The target is a DUF1330 domain-containing protein from Pseudomonas.

Target sequence: MKLNVISEAHQPSPVSAVVLDGRVSQPMFGELDVRRLQLSPAVDGQPGVQVTGVKQDLARWAEVQGPTMLVAFQFQAPDASDNADALARYVADREPALTRHGGRVVISAVTERGEQWSFDGFEIIEFPSADTVGQLMQDPDYRNRTAASSAVFGGAFAMAPIQAA

Starting antibody Fv, numbered sequentially along its heavy (H:) and light (L:) chains: VH: EVQLQESGAELVRPGTSVKMSCKAAGYTFKMDFMGWVKQRPGHGLEWIGDIFLFNGAANYNEKFKGKATLTADTSSSTAYMQLSSLTSEDSALYYCARFNPIRFSNLPYWGQGTLVTVSA VL: DIVMTQSPASLSASVGETVTITCRASENIEDLLTWYQQKQGKSPQLLVYNIKRLAEGVPSRFSGSGSGTQFSLKINSLQPEDFGSYYCQHYYNLKMTFGTGTKLEIK

This is the structural model for those sequences.
Amino acid sequence: MKLNVISEAHQPSPVSAVVLDGRVSQPMFGELDVRRLQLSPAVDGQPGVQVTGVKQDLARWAEVQGPTMLVAFQFQAPDASDNADALARYVADREPALTRHGGRVVISAVTERGEQWSFDGFEIIEFPSADTVGQLMQDPDYRNRTAASSAVFGGAFAMAPIQAA
Amino acid sequence: EVQLQESGAELVRPGTSVKMSCKAAGYTFKMDFMGWVKQRPGHGLEWIGDIFLFNGAANYNEKFKGKATLTADTSSSTAYMQLSSLTSEDSALYYCARFNPIRFSNLPYWGQGTLVTVSA
Amino acid sequence: DIVMTQSPASLSASVGETVTITCRASENIEDLLTWYQQKQGKSPQLLVYNIKRLAEGVPSRFSGSGSGTQFSLKINSLQPEDFGSYYCQHYYNLKMTFGTGTKLEIK
């Protein structure tokens, strides 16, 4: 199943069937010029970039109760044929640490780049609190660079809060 | 550009404590870590620990637990290190360095160092 | 704990020469190897990371290589600004370890 990501720097276009609509706050790390993300089913002629989800639980977006973080990233040497597999391996490798701190993936996906979206992928992750975000950042199973994380994170990287619009 | 400014040199007596500072200038770091490194004359570089400026959580090299205490003031973008029960082995140059372990296994930005001399 | 041993401990060379500095880890550290340059009286600066990736602004005359437990930093056509000390470094499991250092002096 394919999903479209709509990224707008100012005014959102009206789109029916949006399954995730998030307002993006000021980045906490890196550069991210995105005000709003919309995720919808792929339909011919619909604006946005192609998205391939490697892990998703989009029903959770409507039920989030804690802080939610957007993580956007570029691969060092992007190769579209391998990007989804690399992210899937990283997500699986990282999963024990995330679960230990109560983090829950809303979506982890690879993307094509577009005029308003310069990244190769993103994640949206719900946390129980801001403290658990900090605790994850200190967990060696998360913060240590591994073969799996090296395959994904080698270019631009940004983090920002995101909330249901 | 990130600039790290450390506090000035310290001449102190054995058995006392010293506290040094590291202030970031330019863009305020968030979701980033401040690492601390010791360099003695004729010795290499030795990692002391790091502190996460977002929440003040510190991580220590086991060798420096009880010797070093890391704290931070995020409103002033300043990290602190206190060394206790000073001995001649603590005479060294102490660097702070910006550290982001999640995406890099390294220290891209360093302060100028704080020289600590412990003498009777 | 991992021990990082550099060789040689010191090295004399002339401007224009090519030199190689080595770093040996006591255990396999995969690709988690970084190099720093420290000029006299200055703080260390990031030079190479992930074995062979050059940091921002580092000239292409620097190159890193190696795998597992054996790593090298090569400097082609030495320039006057290349003299100083070089350290390898490894980070894993909340622990950062530096190599013993190599001092590169002008001949």
């Amino acid at each position: 199943m394919k999903l479209n990501v709509i990224s707008e720097a100012h005014q959102p276009s009206p789109v029916s069937a949006v399954v995730l609509d998030g307002r993006v706050s000021q980045p906490m790390f890196g550069e991210l010029d995105v005000r709003r993300l919309q995720l919808s089913p792929a339909v011919d002629g619909q604006p946005g970039v192609q998205v391939t989800g490697v892990k998703q639980d989009l029903a959770r977006w409507a039920e989030v109760q804690g802080p939610t973080m957007l993580v956007a990233f570029q691969f060092q040497a992007p190769d579209a044929s391998d990007n989804a597999d690399a992210l899937a391996r990283y997500v699986a490798d990282r999963e024990p640490a995330l679960t230990r701190h109560g983090g829950r993936v809303v979506i982890s996906a690879v993307t094509e780049r577009g005029e308003q979206w310069s990244f190769d992928g993103f994640e949206i992750i719900e946390f129980p609190s801001a403290d658990t975000v900090g605790q994850l950042m200190q967990d060696p199973d998360y913060r240590n660079r591994t073969a799996a994380s090296s395959a994904v994170f080698g270019g631009a990287f940004a983090m920002a809060p995101i909330q249901a619009a | 550009e990130v600039q790290l400014q450390e506090s000035g040199a310290e001449l102190v007596r054995p058995g006392t404590s010293v506290k040094m500072s590291c202030k970031a200038a330019g863009y305020t770091f968030k979701m980033d870590f401040m690492g601390w490194v010791k360099q003695r004359p004729g010795h290499g570089l030795e990692w002391i620990g790091d502190i996460f400026l977002f929440n003040g959580a510190a991580n220590y090299n086991e060798k420096f637990k009880g010797k070093a205490t890391l704290t931070a003031d995020t409103s002033s973008s300043t990290a602190y290190m206190q060394l206790s029960s000073l001995t001649s082995e603590d005479s060294a140059l102490y660097y702070c360095a910006r550290f982001n372990p999640i995406r890099f296994s390294n220290l891209p930005y360093w302060g100028q160092g704080t020289l600590v001399t412990v003498s009777a | 704990d991992i021990v990082m041993t550099q060789s040689p401990a010191s090295l004399s060379a002339s401007v224009g020469e090519t030199v190689t500095i080595t770093c040996r880890a006591s255990e396999n550290i995969e690709d988690l190897l970084t190099w720093y340059q420290q000029k006299q009286g200055k703080s260390p600066q990031l030079l190479v990371y992930n074995i062979k990736r050059l940091a921002e602004g580092v000239p292409s005359r620097f190159s890193g290589s190696g795998s597992g437990t054996q790593f090298s930093l090569k400097i082609n056509s030495l320039q006057p600004e290349d003299f100083g000390s070089y350290y390898c470094q490894h980070y894993y499991n909340l622990k950062m370890t530096f190599g013993t250092g190599t001092k590169l002096e002008i001949k």

None of these binders has been made or assayed, so every structure and binding effect is a computed prediction.

What do H:F52->E and H:R98->Y do to the starting design, where H:F52 in CDR-H2 rests against target G134, M137 and Q138, and H:R98 in CDR-H3 has no consistent target contact?

Prediction: The pair is predicted to be damaging, and the mutant has no reliable pose. A charge may suit this largely nonpolar helical patch poorly, though either substitution could be responsible.

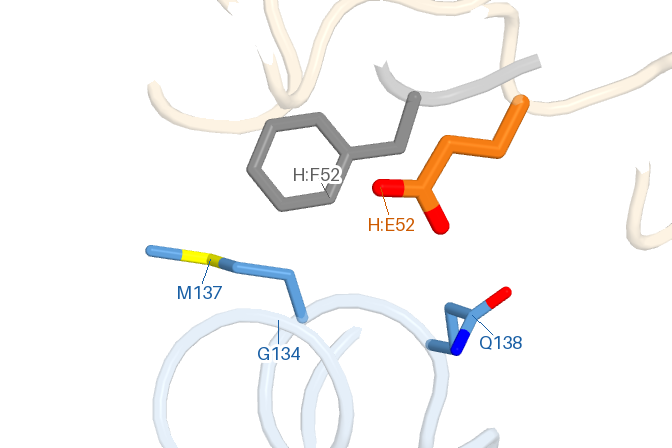
H:F52->E near target G134, M137 and Q138, with the old side chain gray, the new one orange and target residues blue. Only one of the repeated predictions is pictured each time, with dashes for its possible hydrogen bonds; the text counts only contacts that most of the models share.

H:F33 in CDR-H1 lies against target Q138 and R143. What follows from H:F33->R?

Prediction: Predicted affinity decreases, and the placement becomes uncertain. Arginine probably brings an unwelcome positive charge close to R143.

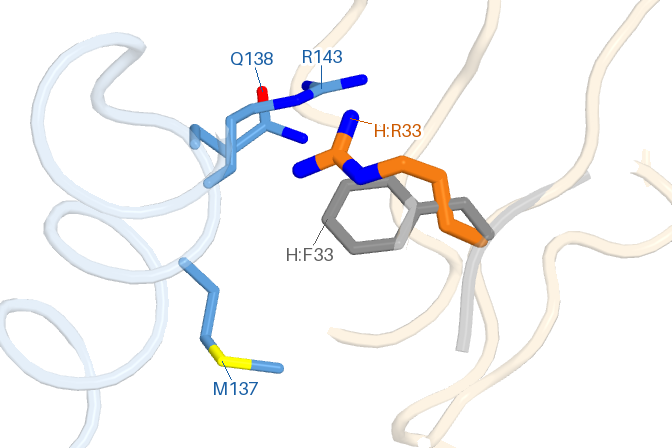
H:F33->R laid onto the earlier pose, with target M137, Q138 and R143.

How does H:F52->W fare against target G134, M137 and Q138?

Prediction: It scores below the current lead, still the starting design, and has no dependable pose. The larger indole may not fit so close to the helix.

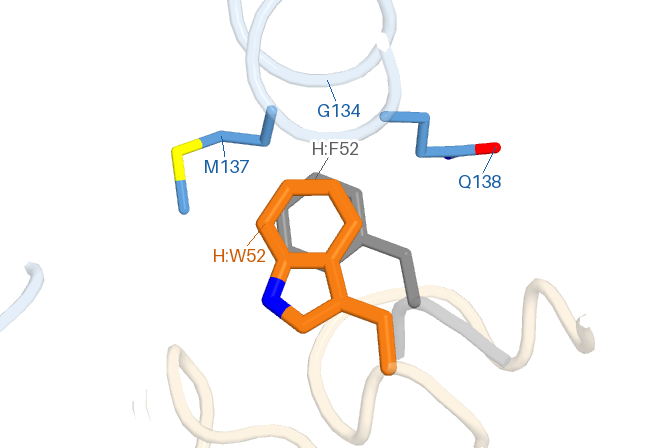
H:F52->W with target G134, M137 and Q138.

H:D50 in CDR-H2 forms a salt bridge with target R143. What is the effect of H:D50->N?

Prediction: The predicted effect is negative, and the binding mode is unresolved. Asparagine has a similar shape but no charge, suggesting that the ion pair matters.

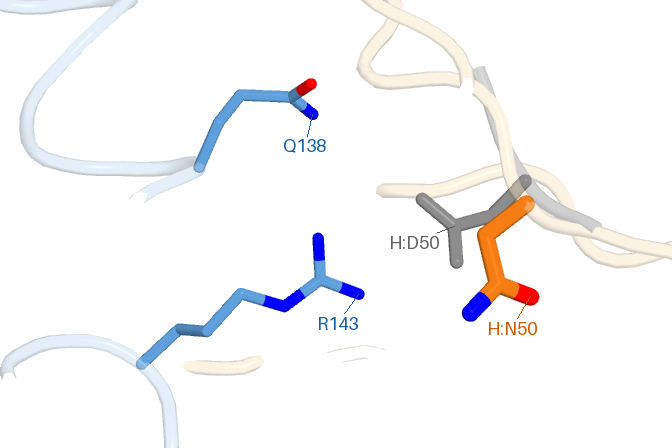
H:D50->N laid onto the earlier pose, with target Q138 and R143.

What about H:N55->Q, at a CDR-H2 position with no lasting target contact?

Prediction: The mutant is predicted to bind more weakly and cannot be placed with confidence. The contacts do not explain why.

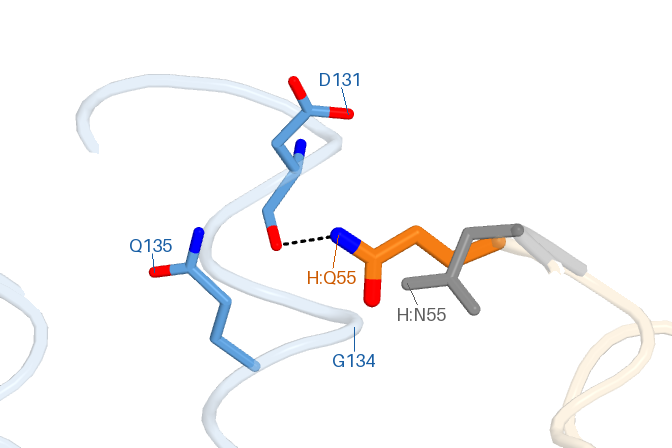
H:N55->Q near target D131, G134 and Q135.

H:F54 in CDR-H2 leans on target A130. How does H:F54->Q compare?

Prediction: This substitution is predicted to be damaging, and no trustworthy pose emerges. A polar amide probably covers the small, nonpolar alanine less well than a ring does.

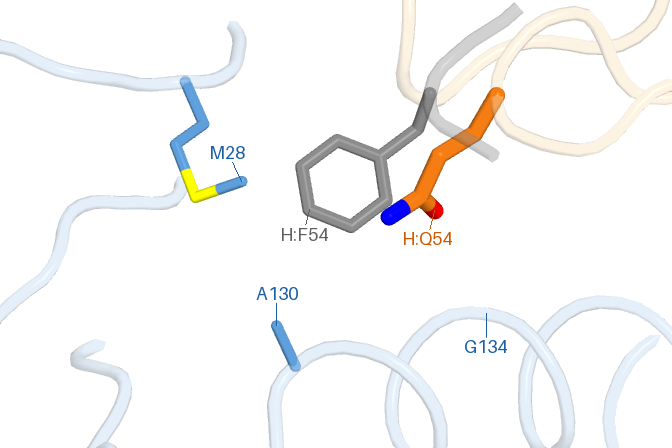
H:F54->Q with target M28, A130 and G134.

What happens when H:F52->Y adds a hydroxyl to the ring facing target G134, M137 and Q138?

Prediction: Predicted affinity decreases, leaving the pose in doubt. The hydroxyl may lack room or a hydrogen-bond partner.

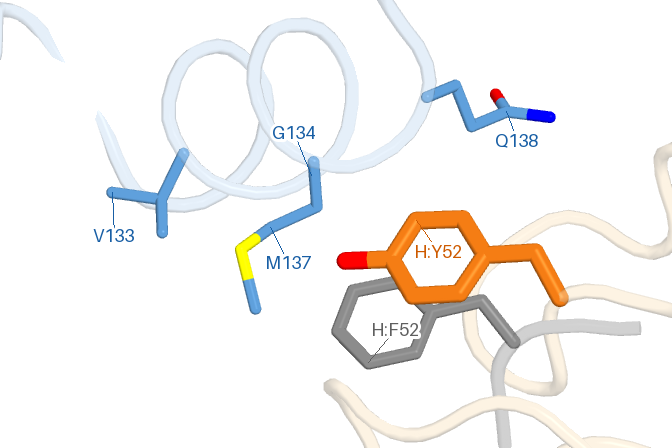
H:F52->Y with target V133, G134, M137 and Q138.

H:K30 in CDR-H1 only grazes target M28, and H:A58 in CDR-H2 has no regular target contact. What do H:K30->L and H:A58->G do together?

Prediction: The mutant scores below the current lead, with no convincing pose. Glycine might loosen CDR-H2, but the contacts offer no explanation and the two effects cannot be separated.

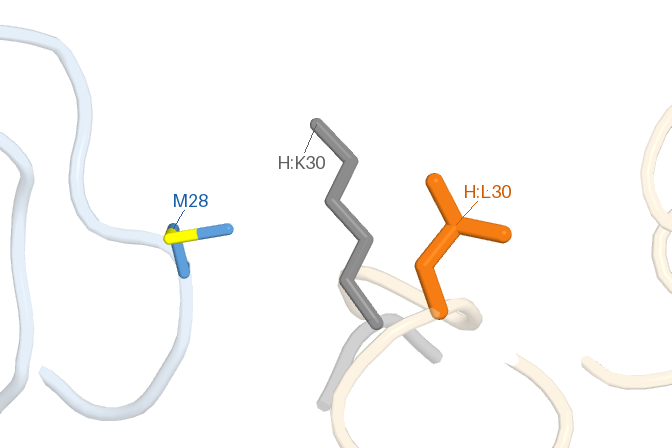
H:K30->L beside target M28.

What does H:F52->V do at the patch formed by target G134, M137 and Q138?

Prediction: The predicted effect is negative, and the complex is poorly defined. Valine is hydrophobic, but being short and branched near the backbone, it may not reach the helix.

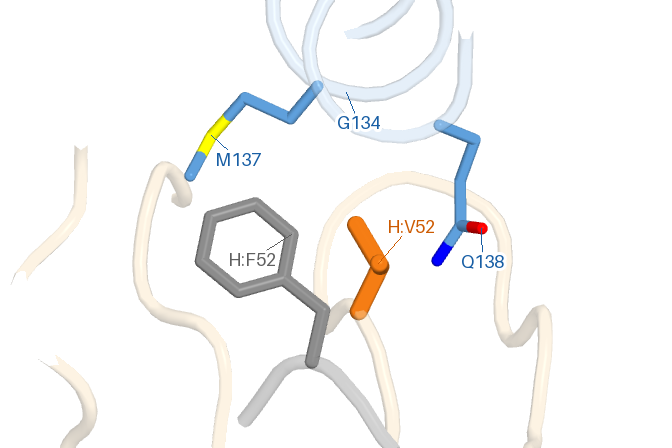
H:F52->V with target G134, M137 and Q138.

H:M31 in CDR-H1 contacts target M28 and M137. What comes of H:M31->L?

Prediction: The mutant is predicted to bind more tightly and becomes the current lead. H:L31 keeps both contacts, reaches target M159 and forms a backbone-to-backbone hydrogen bond with M28, against which H:K30 now also settles. The less flexible leucine probably fits this methionine cluster more snugly.

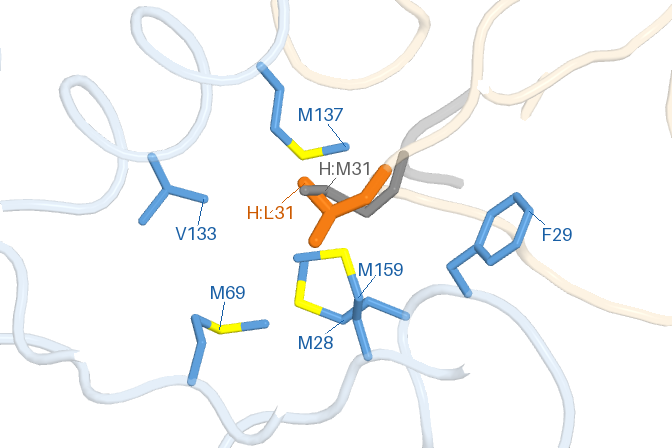
H:M31->L among target M28, F29, M69, V133, M137 and M159.

H:S105 in CDR-H3 brushes target R145. How does H:S105->E fare?

Prediction: It is predicted to be tolerated, with no clear change, and is not kept. H:E105 forms a salt bridge with R145, and H:F33 and H:F54 gain contacts. However, the H:K30 and H:L31 backbone interactions with target M28 loosen, and H:P101 leaves target R143, so gains and losses may cancel.

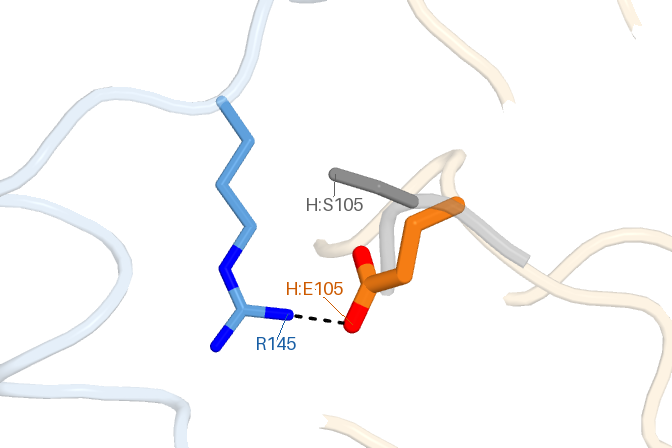
H:S105->E beside target R145.

H:F29 in CDR-H1 has no persistent target contact, while H:R103 in CDR-H3 touches target F157 and hydrogen-bonds to R145 and the G155 backbone. What do H:F29->Y and H:R103->F do?

Prediction: The pair is predicted to be advantageous, and both substitutions enter the current lead. H:Y29 meets target F29, and H:F103 lies against target F153 and F157. The arginine's hydrogen bonds go, as does the contact of L:L32 with target R145. Nonpolar packing against these phenylalanines plausibly outweighs the losses, though neither substitution can be credited alone.

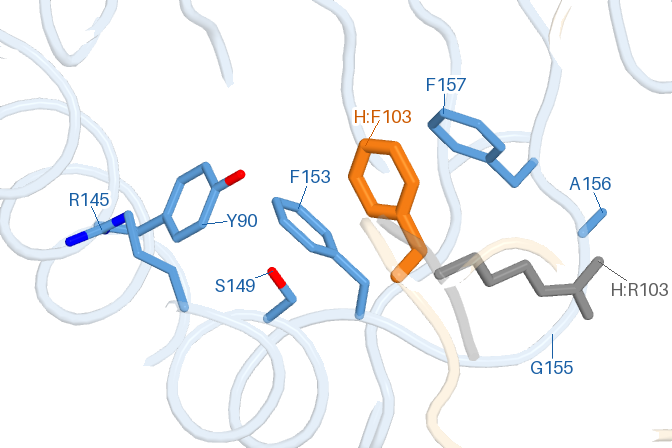
H:R103->F with target R145, F153, G155 and F157.

H:N59 in CDR-H2 makes only glancing contact with target R143. What does H:N59->H change?

Prediction: Predicted affinity is about the same, and the current lead stays. H:H59 hydrogen-bonds to R143, and L:N50 to target Q76. These bonds may do little more than replace bonds to water.

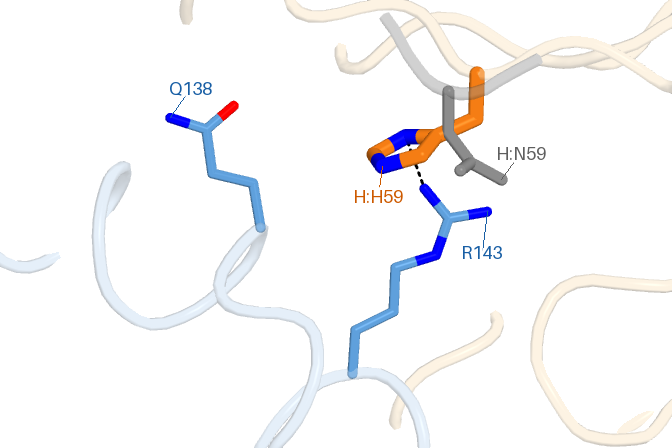
H:N59->H with target Q138 and R143.

H:P101 in CDR-H3 sits against target R143, and its backbone hydrogen-bonds to target T146. What is the effect of H:P101->L?

Prediction: The mutant is predicted to bind more weakly. H:L101 contacts target F29 instead. Despite some new contacts nearby, H:D32 loses target F29 and H:I102 loses target M137 and Y142. Proline probably holds the loop in a shape that seats H:I102.

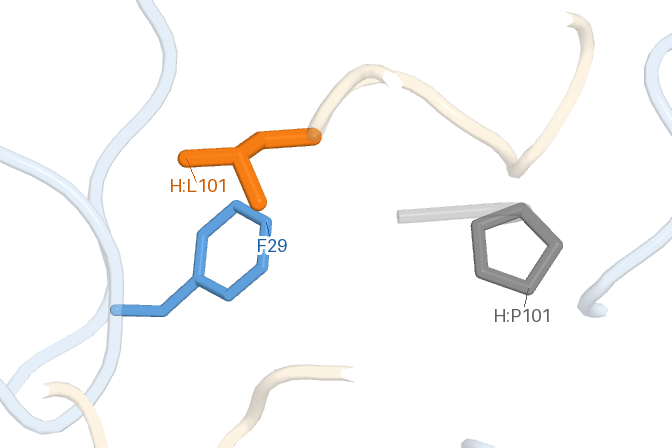
H:P101->L beside target F29, with the old binder laid onto the new pose.

H:A57 in CDR-H2 lightly touches target Q138, and H:F103 rests on target F153 and F157. How do H:A57->R and H:F103->L fare together?

Prediction: The mutant scores level with the current lead, and neither substitution is carried forward. H:R57 makes a backbone hydrogen bond to Q138. H:L103 keeps both phenylalanine contacts and adds target F29 and a backbone hydrogen bond to target R145. Hydrophobic bulk may matter more here than aromaticity, although one substitution could mask the other.

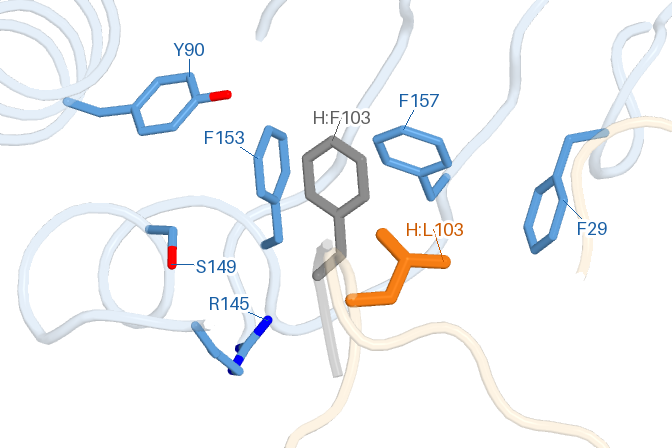
H:F103->L with target F29, R145, F153 and F157.

In the current lead, H:F52 contacts target G134 and M137. What does H:F52->L do?

Prediction: Predicted affinity increases, making this the current lead. H:L52 touches G134, M137 and Q138. H:A57 and H:N59 gain hydrogen bonds to Q138, and H:F103 reaches target M159, while H:F33 loses target R143 and L:L94 loses target P140. Longer than valine and smaller than the aromatics, leucine may let CDR-H2 settle against the helix, though the other substitutions here were made in the starting design.

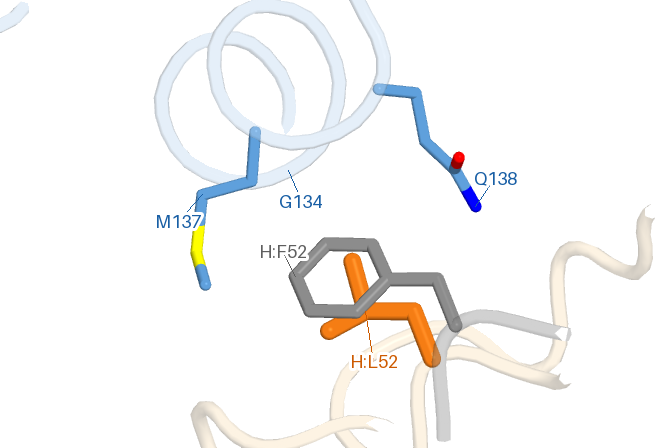
H:F52->L with target G134, M137 and Q138.

H:N100 in CDR-H3 contacts target F29, while L:D31 in CDR-L1 has no stable target contact. What follows from H:N100->D and L:D31->E?

Prediction: The predicted effect is negative, so both are dropped. The pose shifts, H:D100 loses F29, and L:E31 only skims target R145. Some contacts form elsewhere, but H:L52 leaves target M137 and H:N59 loses its bond to target Q138. A carboxylate beside the F29 ring may be unfavorable, though the substitutions are not tried separately.

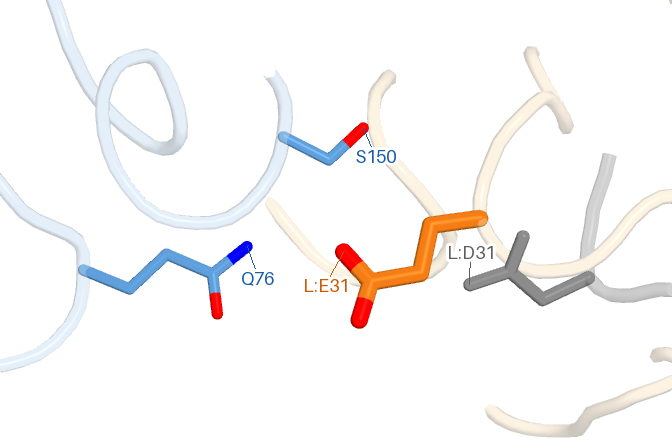
L:D31->E with target Q76 and S150.

Which design is best overall?

Prediction: The design carrying H:F29->Y, H:M31->L, H:F52->L and H:R103->F scores far above the start, with moderate confidence in its modelled interface.

Final sequence: VH: EVQLQESGAELVRPGTSVKMSCKAAGYTYKLDFMGWVKQRPGHGLEWIGDILLFNGAANYNEKFKGKATLTADTSSSTAYMQLSSLTSEDSALYYCARFNPIFFSNLPYWGQGTLVTVSA VL: DIVMTQSPASLSASVGETVTITCRASENIEDLLTWYQQKQGKSPQLLVYNIKRLAEGVPSRFSGSGSGTQFSLKINSLQPEDFGSYYCQHYYNLKMTFGTGTKLEIK

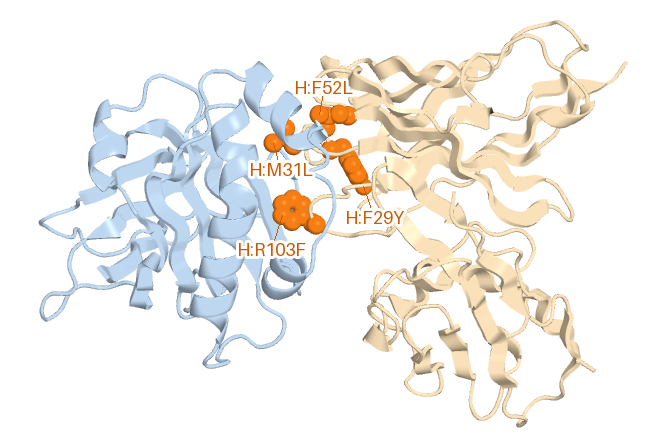
The final complex, with the target pale blue, the binder pale orange and side chains that differ from the start as orange spheres.

What does this target want from a binder?

The predictions favor well-fitted nonpolar side chains: leucine at H:31 for target M28, M137 and M159, leucine at H:52 for target G134, M137 and Q138, and phenylalanine at H:33 and H:54 along the same helix. Target F153 and F157 appear to suit phenylalanine, or perhaps leucine, at H:103, a preference seen only in paired substitutions.

Target R143 appears to be the polar anchor, held by the H:D50 salt bridge and a hydrogen bond from L:Y91, with H:P101 and H:I102 lying against it. The predictions favor keeping that charge and that proline, while extra polar bonds to target R143 or R145 bring no clear gain by themselves. They argue against arginine at H:33, glutamine at H:54 or H:55, and oversized or too-short side chains at H:52, and more tentatively against acidic residues at H:52 and H:100.